User: Which surface of the target, a tail assembly chaperone, does this antibody Fv cover?

Target: MTARAHNPRPGVVLEIIRERETQHAVWGEQNHPAGTGPDVMLLGTLSRFSNLRDVAKVHTDIKAHAGKVTFADILVEEVFEALAEEDPAKLRAELIQVAAVAAQWAEAIDRAEAAR

Starting antibody: VH: EVQLLESGGGLVQPGGSLRLSCAASGFISSLDYLSWVRQAPGKGLEWVSSIIDVLRSTYYADSVKGRFTISRDNSKNTLYLQMNSLRAEDTAVYYCARFPLDYKNPEKESVVWGQGTTVTVSS VL: QAVLTQPASLSASPGASASLTCTLRSGDSVGGLHFYWYQQKPGSPPQYLLRYQSDSDKQQGSGVPSRFSGSKDASANAGILLISGLQSEDEADYYCMIWEDYDQVFGGGTKLTVL

Co-folded model of the target and the binder:
């Protein structure tokens, strides 16, 4: 017996699509270097993306074990996992995960608002 | 597979000092939560101190703050507990333990305890 | 009030089940907490049994029989260790543990006697 497949929430996904359309209308197709990698420095600081990834991961991990993890914690970890990645295929997968967490958080806000 | 072995226990007078060591065999990640946990004779387990290397952070039970210092030497793969101003109530078996806290992959590694080392604080 | 409270002792017959509780102080909630359970026999270090947050987020310790399982009782504000099919070697002290922020907190332990 297979579990019923998860159906994405069309409302948030459609809003993301519309935002991409708006961005394209303003900026057109954009092609920039990734600027990612384990040794890349955040805003020219002394902290490497790999270090920030590891800090965010442990912070999120222990908060999860304490039952206190937040969407903000999860998003921060996903962002630095992407920023520390230099392989284009892996970077693409990490960026999809960043987008998915943002969408999940927006859906949670909608559910909380509907329950008032 | 990780194994932990404590040493440095012994008999010491109140007000004295002692340094415990916990030697690890196998890999200990800078992301791991490493702890000292003690057990007084006939009593339960009591958390003493922890360190998370990547955060450069140390944590202490209120009963030992200002007296005990946890540290780690990565070149020796060893965890330490410096115990100062010892009191009779610090008498216990001291264990070290490793907690691999990966909430995304919780089945990957397991909690490991050492064998313990005995500290006796007595006149 | 202690953060975690466990009954000091519990007795049960071979082949029966034992339900060991680990109760949070009033004002705290089991919520999304991860409960860790350890077994300790006389003269030995603690041994990791299992971790339980939910049926979809749990871990059995290496070599720990499936007759050991975790759960929660939200109405009792407690984590639960269930040992079914009790055997004489299950006679031991059992501790629960949680994280409170970056600190660890242990319960006082329950001595299980199998008679």

Model: It covers a mostly helical face, with hydrophobic Val55, Val58 and Ile62, then His65, and charged residues including Lys57, Asp61, Glu78 and Glu81. Antibody residues carry HC or LC for heavy or light chain, numbered sequentially along each; unprefixed residues are the target's. All structures and binding outcomes here are computed, not measured.

User: What does the first step, HC Leu101Asn + LC Gly32Ala + LC Tyr102Asn, do?

Model: It is predicted to bind far worse than the starting design, our baseline. Originally HC Leu101 rests against Ile62 and His65, LC Tyr102 meets Ile62 and hydrogen-bonds to His59, and LC Gly32 grazes the target. Lost hydrophobic packing is a plausible cause, but the variant cannot be placed reliably.

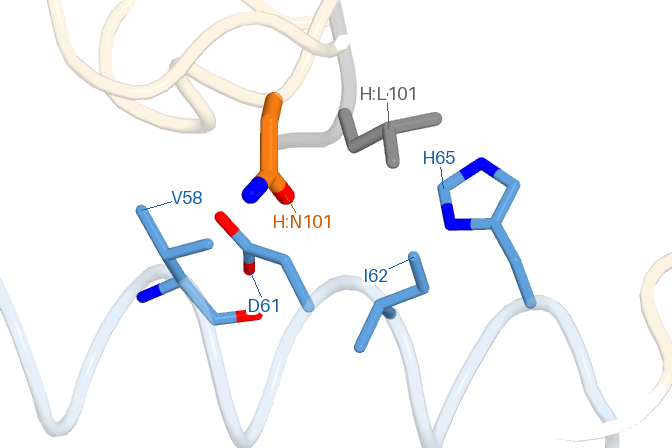
HC Leu101Asn is overlaid on the baseline pose near Ile62 and His65, with the old side chain gray, the new orange and target residues blue. Each close-up shows one of several predicted models, with close polar atoms joined by dashes; some don't hold up in repeat predictions, and the text doesn't count them.

User: And LC Tyr102Val alone?

Model: This is predicted to be harmless, without gain, so the baseline stays. Valine loses the His59 hydrogen bond and only brushes Ile62, while heavy-chain contacts with Thr60 and Glu81 also go. The tyrosine appears dispensable here.

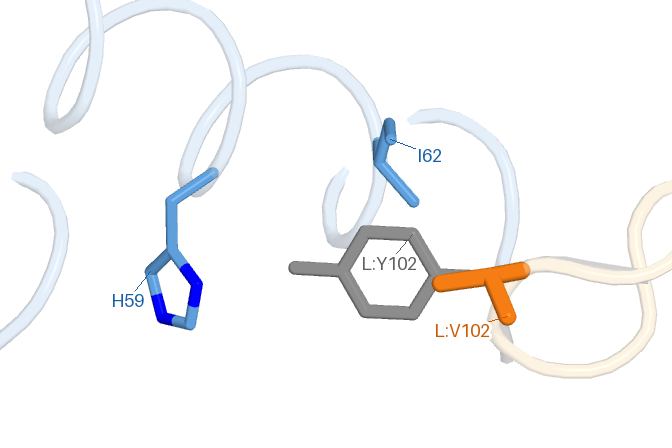
LC Tyr102Val is shown with His59 and Ile62.

User: What about HC Leu101Asn + LC Arg51Ser + LC Asp101Leu?

Model: It underperforms in silico. It removes the leucine's packing side chain, a framework arginine skimming His65, and the charge pairing LC Asp101 with Lys68. No dependable pose emerges, and the three effects cannot be separated.

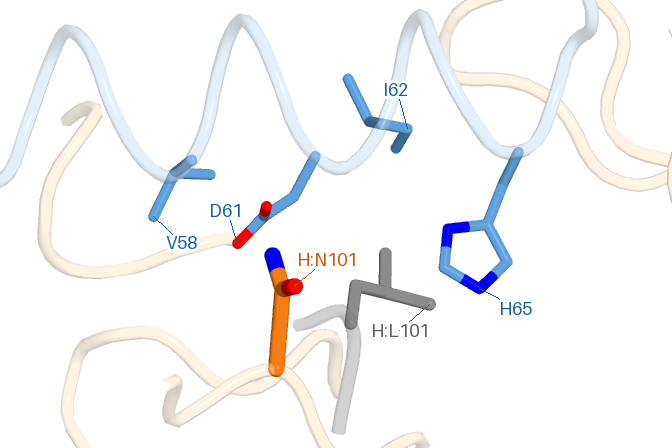
HC Leu101Asn is superimposed on the baseline pose beside Val58, Asp61, Ile62 and His65.

User: How does HC Tyr33Met + HC Asp102His + LC Trp99Met fare?

Model: It is predicted to weaken binding greatly. Two aromatic side chains lying against Ile62 become flexible methionines, and HC Asp102 gives up the negative charge that pairs with Lys57. Any of these could matter; the new contacts are uncertain.

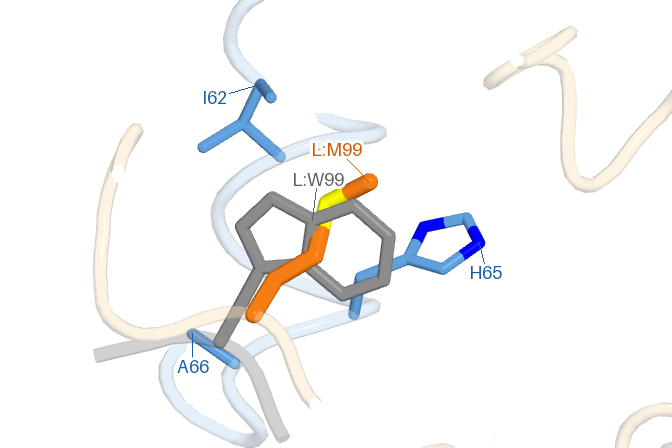
LC Trp99Met appears with Ile62, His65 and Ala66.

User: And HC Leu55Phe + HC Leu101His + HC Asp102Asn?

Model: That variant is predicted to bind much more weakly. In the baseline, HC Leu55 sits on Val55 and Val58, HC Leu101 covers Ile62, and HC Asp102 pairs with Lys57. Added bulk, added polarity or lost charge may be responsible, but there is no trustworthy pose to consult.

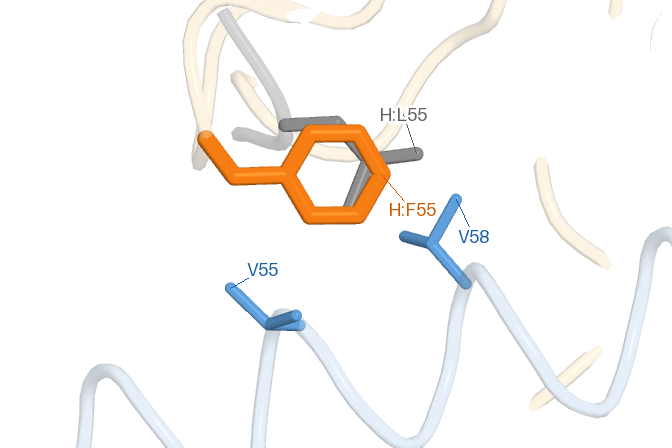
HC Leu55Phe is drawn with Val55 and Val58.

User: What happens with HC Tyr33Met + LC Leu33Lys + LC Trp99Phe?

Model: The combination is predicted to be harmful. The original residues together cover Ile62, His65 and Ala66. Smaller side chains and a charge near Ala66 may suit that patch poorly, though the variant's placement is unresolved.

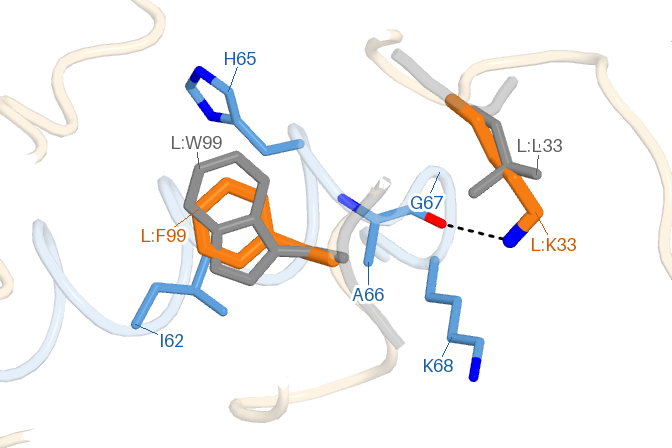
LC Trp99Phe and LC Leu33Lys are shown near Ile62, His65, Ala66 and Lys68.

User: And HC Asp102Ser by itself?

Model: It is predicted to bind worse. Aspartate forms a salt bridge with Lys57 but also lies near the like-charged Asp61. Serine yields no reliable pose, which suggests that, in this background, the aspartate contributes more than it costs.

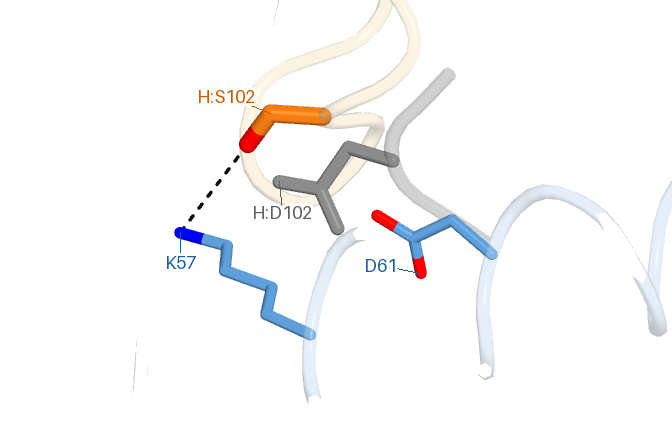
HC Asp102Ser appears with Lys57 and Asp61.

User: What does HC Tyr103Arg do?

Model: It is predicted to bind more tightly and becomes the baseline. Tyrosine lies against Thr60, Asp61 and Ala64, with a backbone hydrogen bond to Asp61. Arginine still touches Asp61 and forms salt bridges with it and Glu77, so a long, positive side chain probably complements this acidic patch.

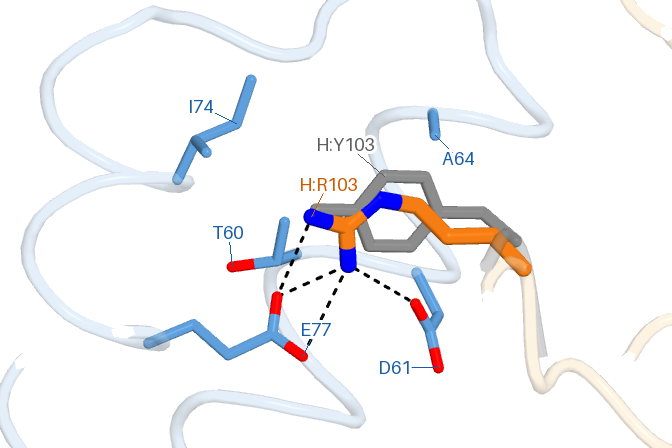
HC Tyr103Arg is shown among Thr60, Asp61, Ala64, Ile74 and Glu77.

User: On that baseline, what about LC Trp99Phe?

Model: Predicted binding is about unchanged, and tryptophan stays. Phenylalanine reaches the same Ile62, His65 and Ala66, so one aromatic ring seems sufficient.

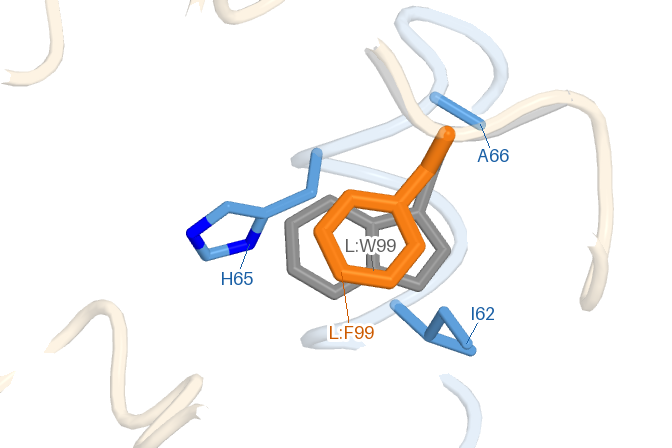
LC Trp99Phe is drawn beside Ile62, His65 and Ala66.

User: And HC Asp102Thr + LC His34Ser + LC Tyr36Lys?

Model: This step is predicted to be neutral and is not kept. Threonine loses the Lys57 bridge but removes a like charge near Asp61. LC Lys36 loses tyrosine's hold on His65, while LC Ser34 keeps its backbone bond to that histidine and adds another hydrogen bond. Nearby contacts shift too, with HC Arg103 gaining Ala64 and His65 but losing Glu77. Gains may offset losses, so HC Asp102 is replaceable in some settings.

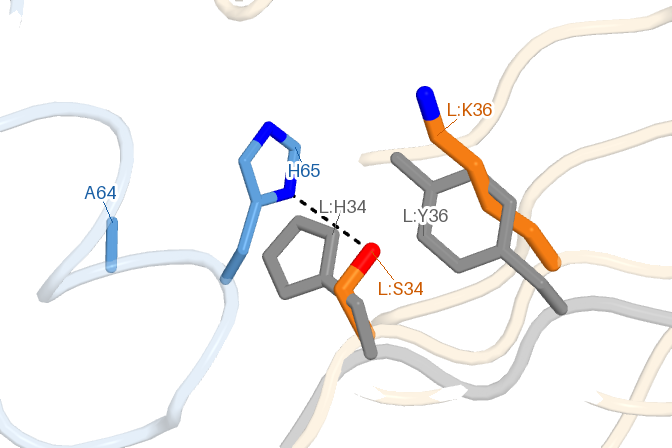
LC His34Ser and LC Tyr36Lys appear with Ala64 and His65.

User: How about HC Leu101Ile + HC Arg103Asn + LC Trp99Tyr?

Model: It underperforms badly in silico. Asparagine hydrogen-bonds to Asp61 and His65 but cannot form arginine's salt bridges. Isoleucine shifts from His65 toward Val58 and Asp61, and the new tyrosine misses Ile62. Lost charge may contribute, but it is not isolated.

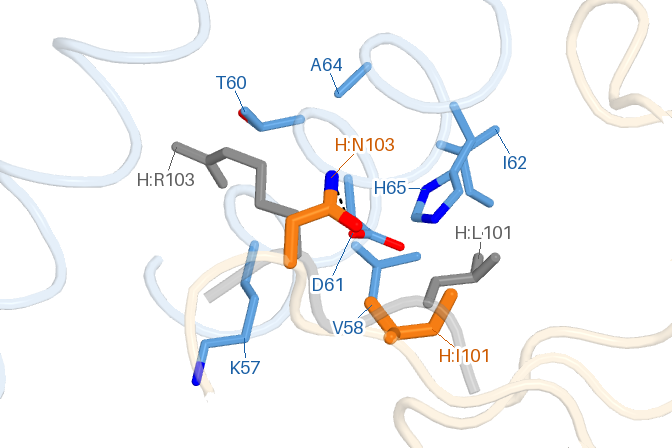
HC Arg103Asn and HC Leu101Ile are shown with Val58, Asp61, Ile62 and His65.

User: What comes of HC Lys104Asn + LC Asp101Pro + LC Tyr102Leu?

Model: Together they are predicted to be very harmful. The salt bridges from HC Lys104 to Glu77, Glu78 and Glu81 vanish, as do the light chain's bridge to Lys68 and hydrogen bond to His59. New hydrogen bonds to His65 apparently fail to compensate.

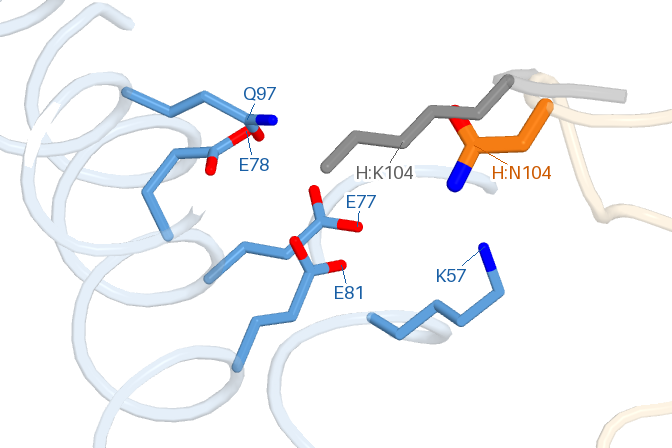
HC Lys104Asn is drawn with Lys57, Glu77, Glu78 and Glu81.

User: And HC Lys104Asn alone?

Model: It is predicted to weaken binding, though less than the triple. Short, neutral asparagine hardly reaches the glutamates that lysine engages. This supports a need for positive charge here, and suggests the light-chain substitutions add to the previous loss.

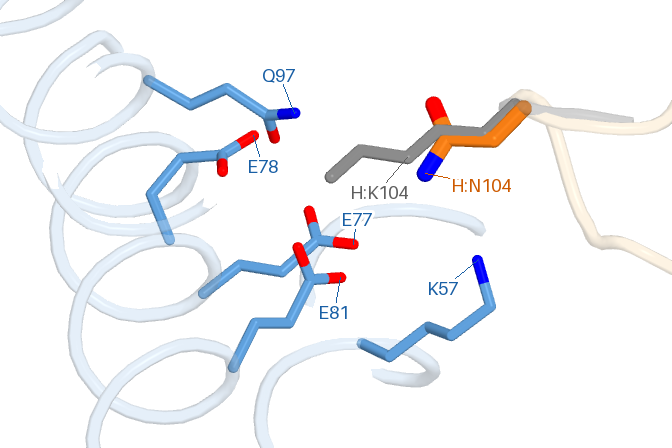
HC Lys104Asn appears near Glu77, Glu78, Glu81 and Gln97.

User: What about HC Val54Tyr + HC Asp102Trp + HC Arg103Asn?

Model: This variant is predicted to bind far worse. Large rings replace a compact valine on the target's Asp54 and Val58 and the aspartate beside Lys57, while arginine's charge disappears. Crowding and lost salt bridges are plausible, though no convincing pose confirms either.

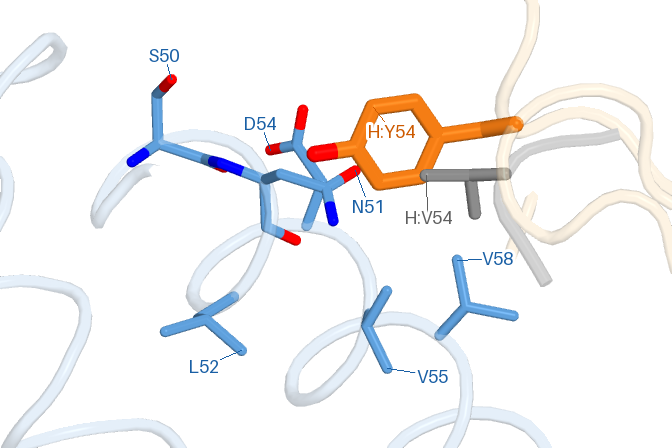
HC Val54Tyr is overlaid on the baseline pose near the target's Asn51, Asp54, Val55 and Val58.

User: And HC Pro100Lys + LC Gly31Glu + LC Asp57Asn?

Model: It is predicted to bind much more tightly and becomes the baseline. None of these positions touches the target consistently, before or after. Elsewhere, HC Leu101 gains a backbone hydrogen bond to Lys57 and contact with Asp61, HC Arg103 trades its Asp61 packing and salt bridge for contact with Thr60, and HC Asp102 stops pressing against Lys57. Replacing proline or glycine may reshape the loops, but the contacts do not clearly explain the gain.

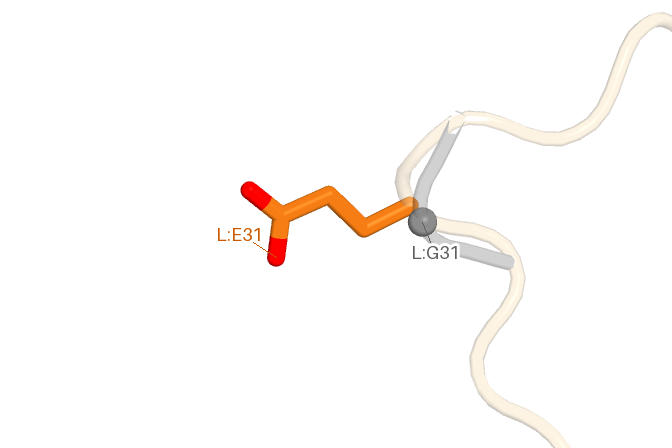
LC Gly31Glu is shown with no target residue close enough to draw.

User: Which design is best overall?

Model: The one carrying HC Pro100Lys + HC Tyr103Arg + LC Gly31Glu + LC Asp57Asn. It is predicted to bind far better than the start, with a confidently modelled interface.

Final antibody: VH: EVQLLESGGGLVQPGGSLRLSCAASGFISSLDYLSWVRQAPGKGLEWVSSIIDVLRSTYYADSVKGRFTISRDNSKNTLYLQMNSLRAEDTAVYYCARFKLDRKNPEKESVVWGQGTTVTVSS VL: QAVLTQPASLSASPGASASLTCTLRSGDSVEGLHFYWYQQKPGSPPQYLLRYQSDSNKQQGSGVPSRFSGSKDASANAGILLISGLQSEDEADYYCMIWEDYDQVFGGGTKLTVL

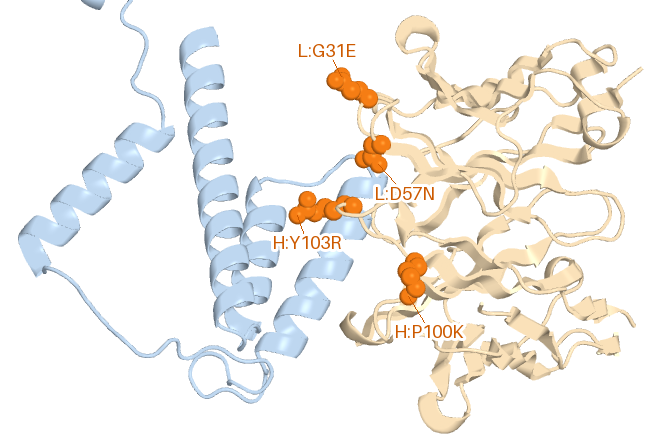
The final complex shows the target in pale blue, the antibody in pale orange and the substituted side chains as orange spheres.

User: So what does this target want from a binder?

Model: The predictions favor long, positive side chains at HC 103 and 104, facing Glu77, Glu78 and Glu81; single substitutions support both. The best design also keeps aliphatic residues at HC 31, 52, 54 and 55 around Val58, leucine at HC 101 against Ile62 and His65, and an aromatic ring at LC 99 over His65 and Ala66. LC 34 holds His65 through its backbone. Evidence for these positions comes mostly from contacts and combined substitutions.

The predictions disfavor neutralizing HC Lys104, putting serine alone at HC 102, and combinations that make HC 101 polar or disturb several packing residues at once. LC 102 tolerates valine. Positions outside direct contact also deserve attention, although HC Lys100, LC Glu31 and LC Asn57 are predicted to be helpful only as a set, their separate effects being unknown.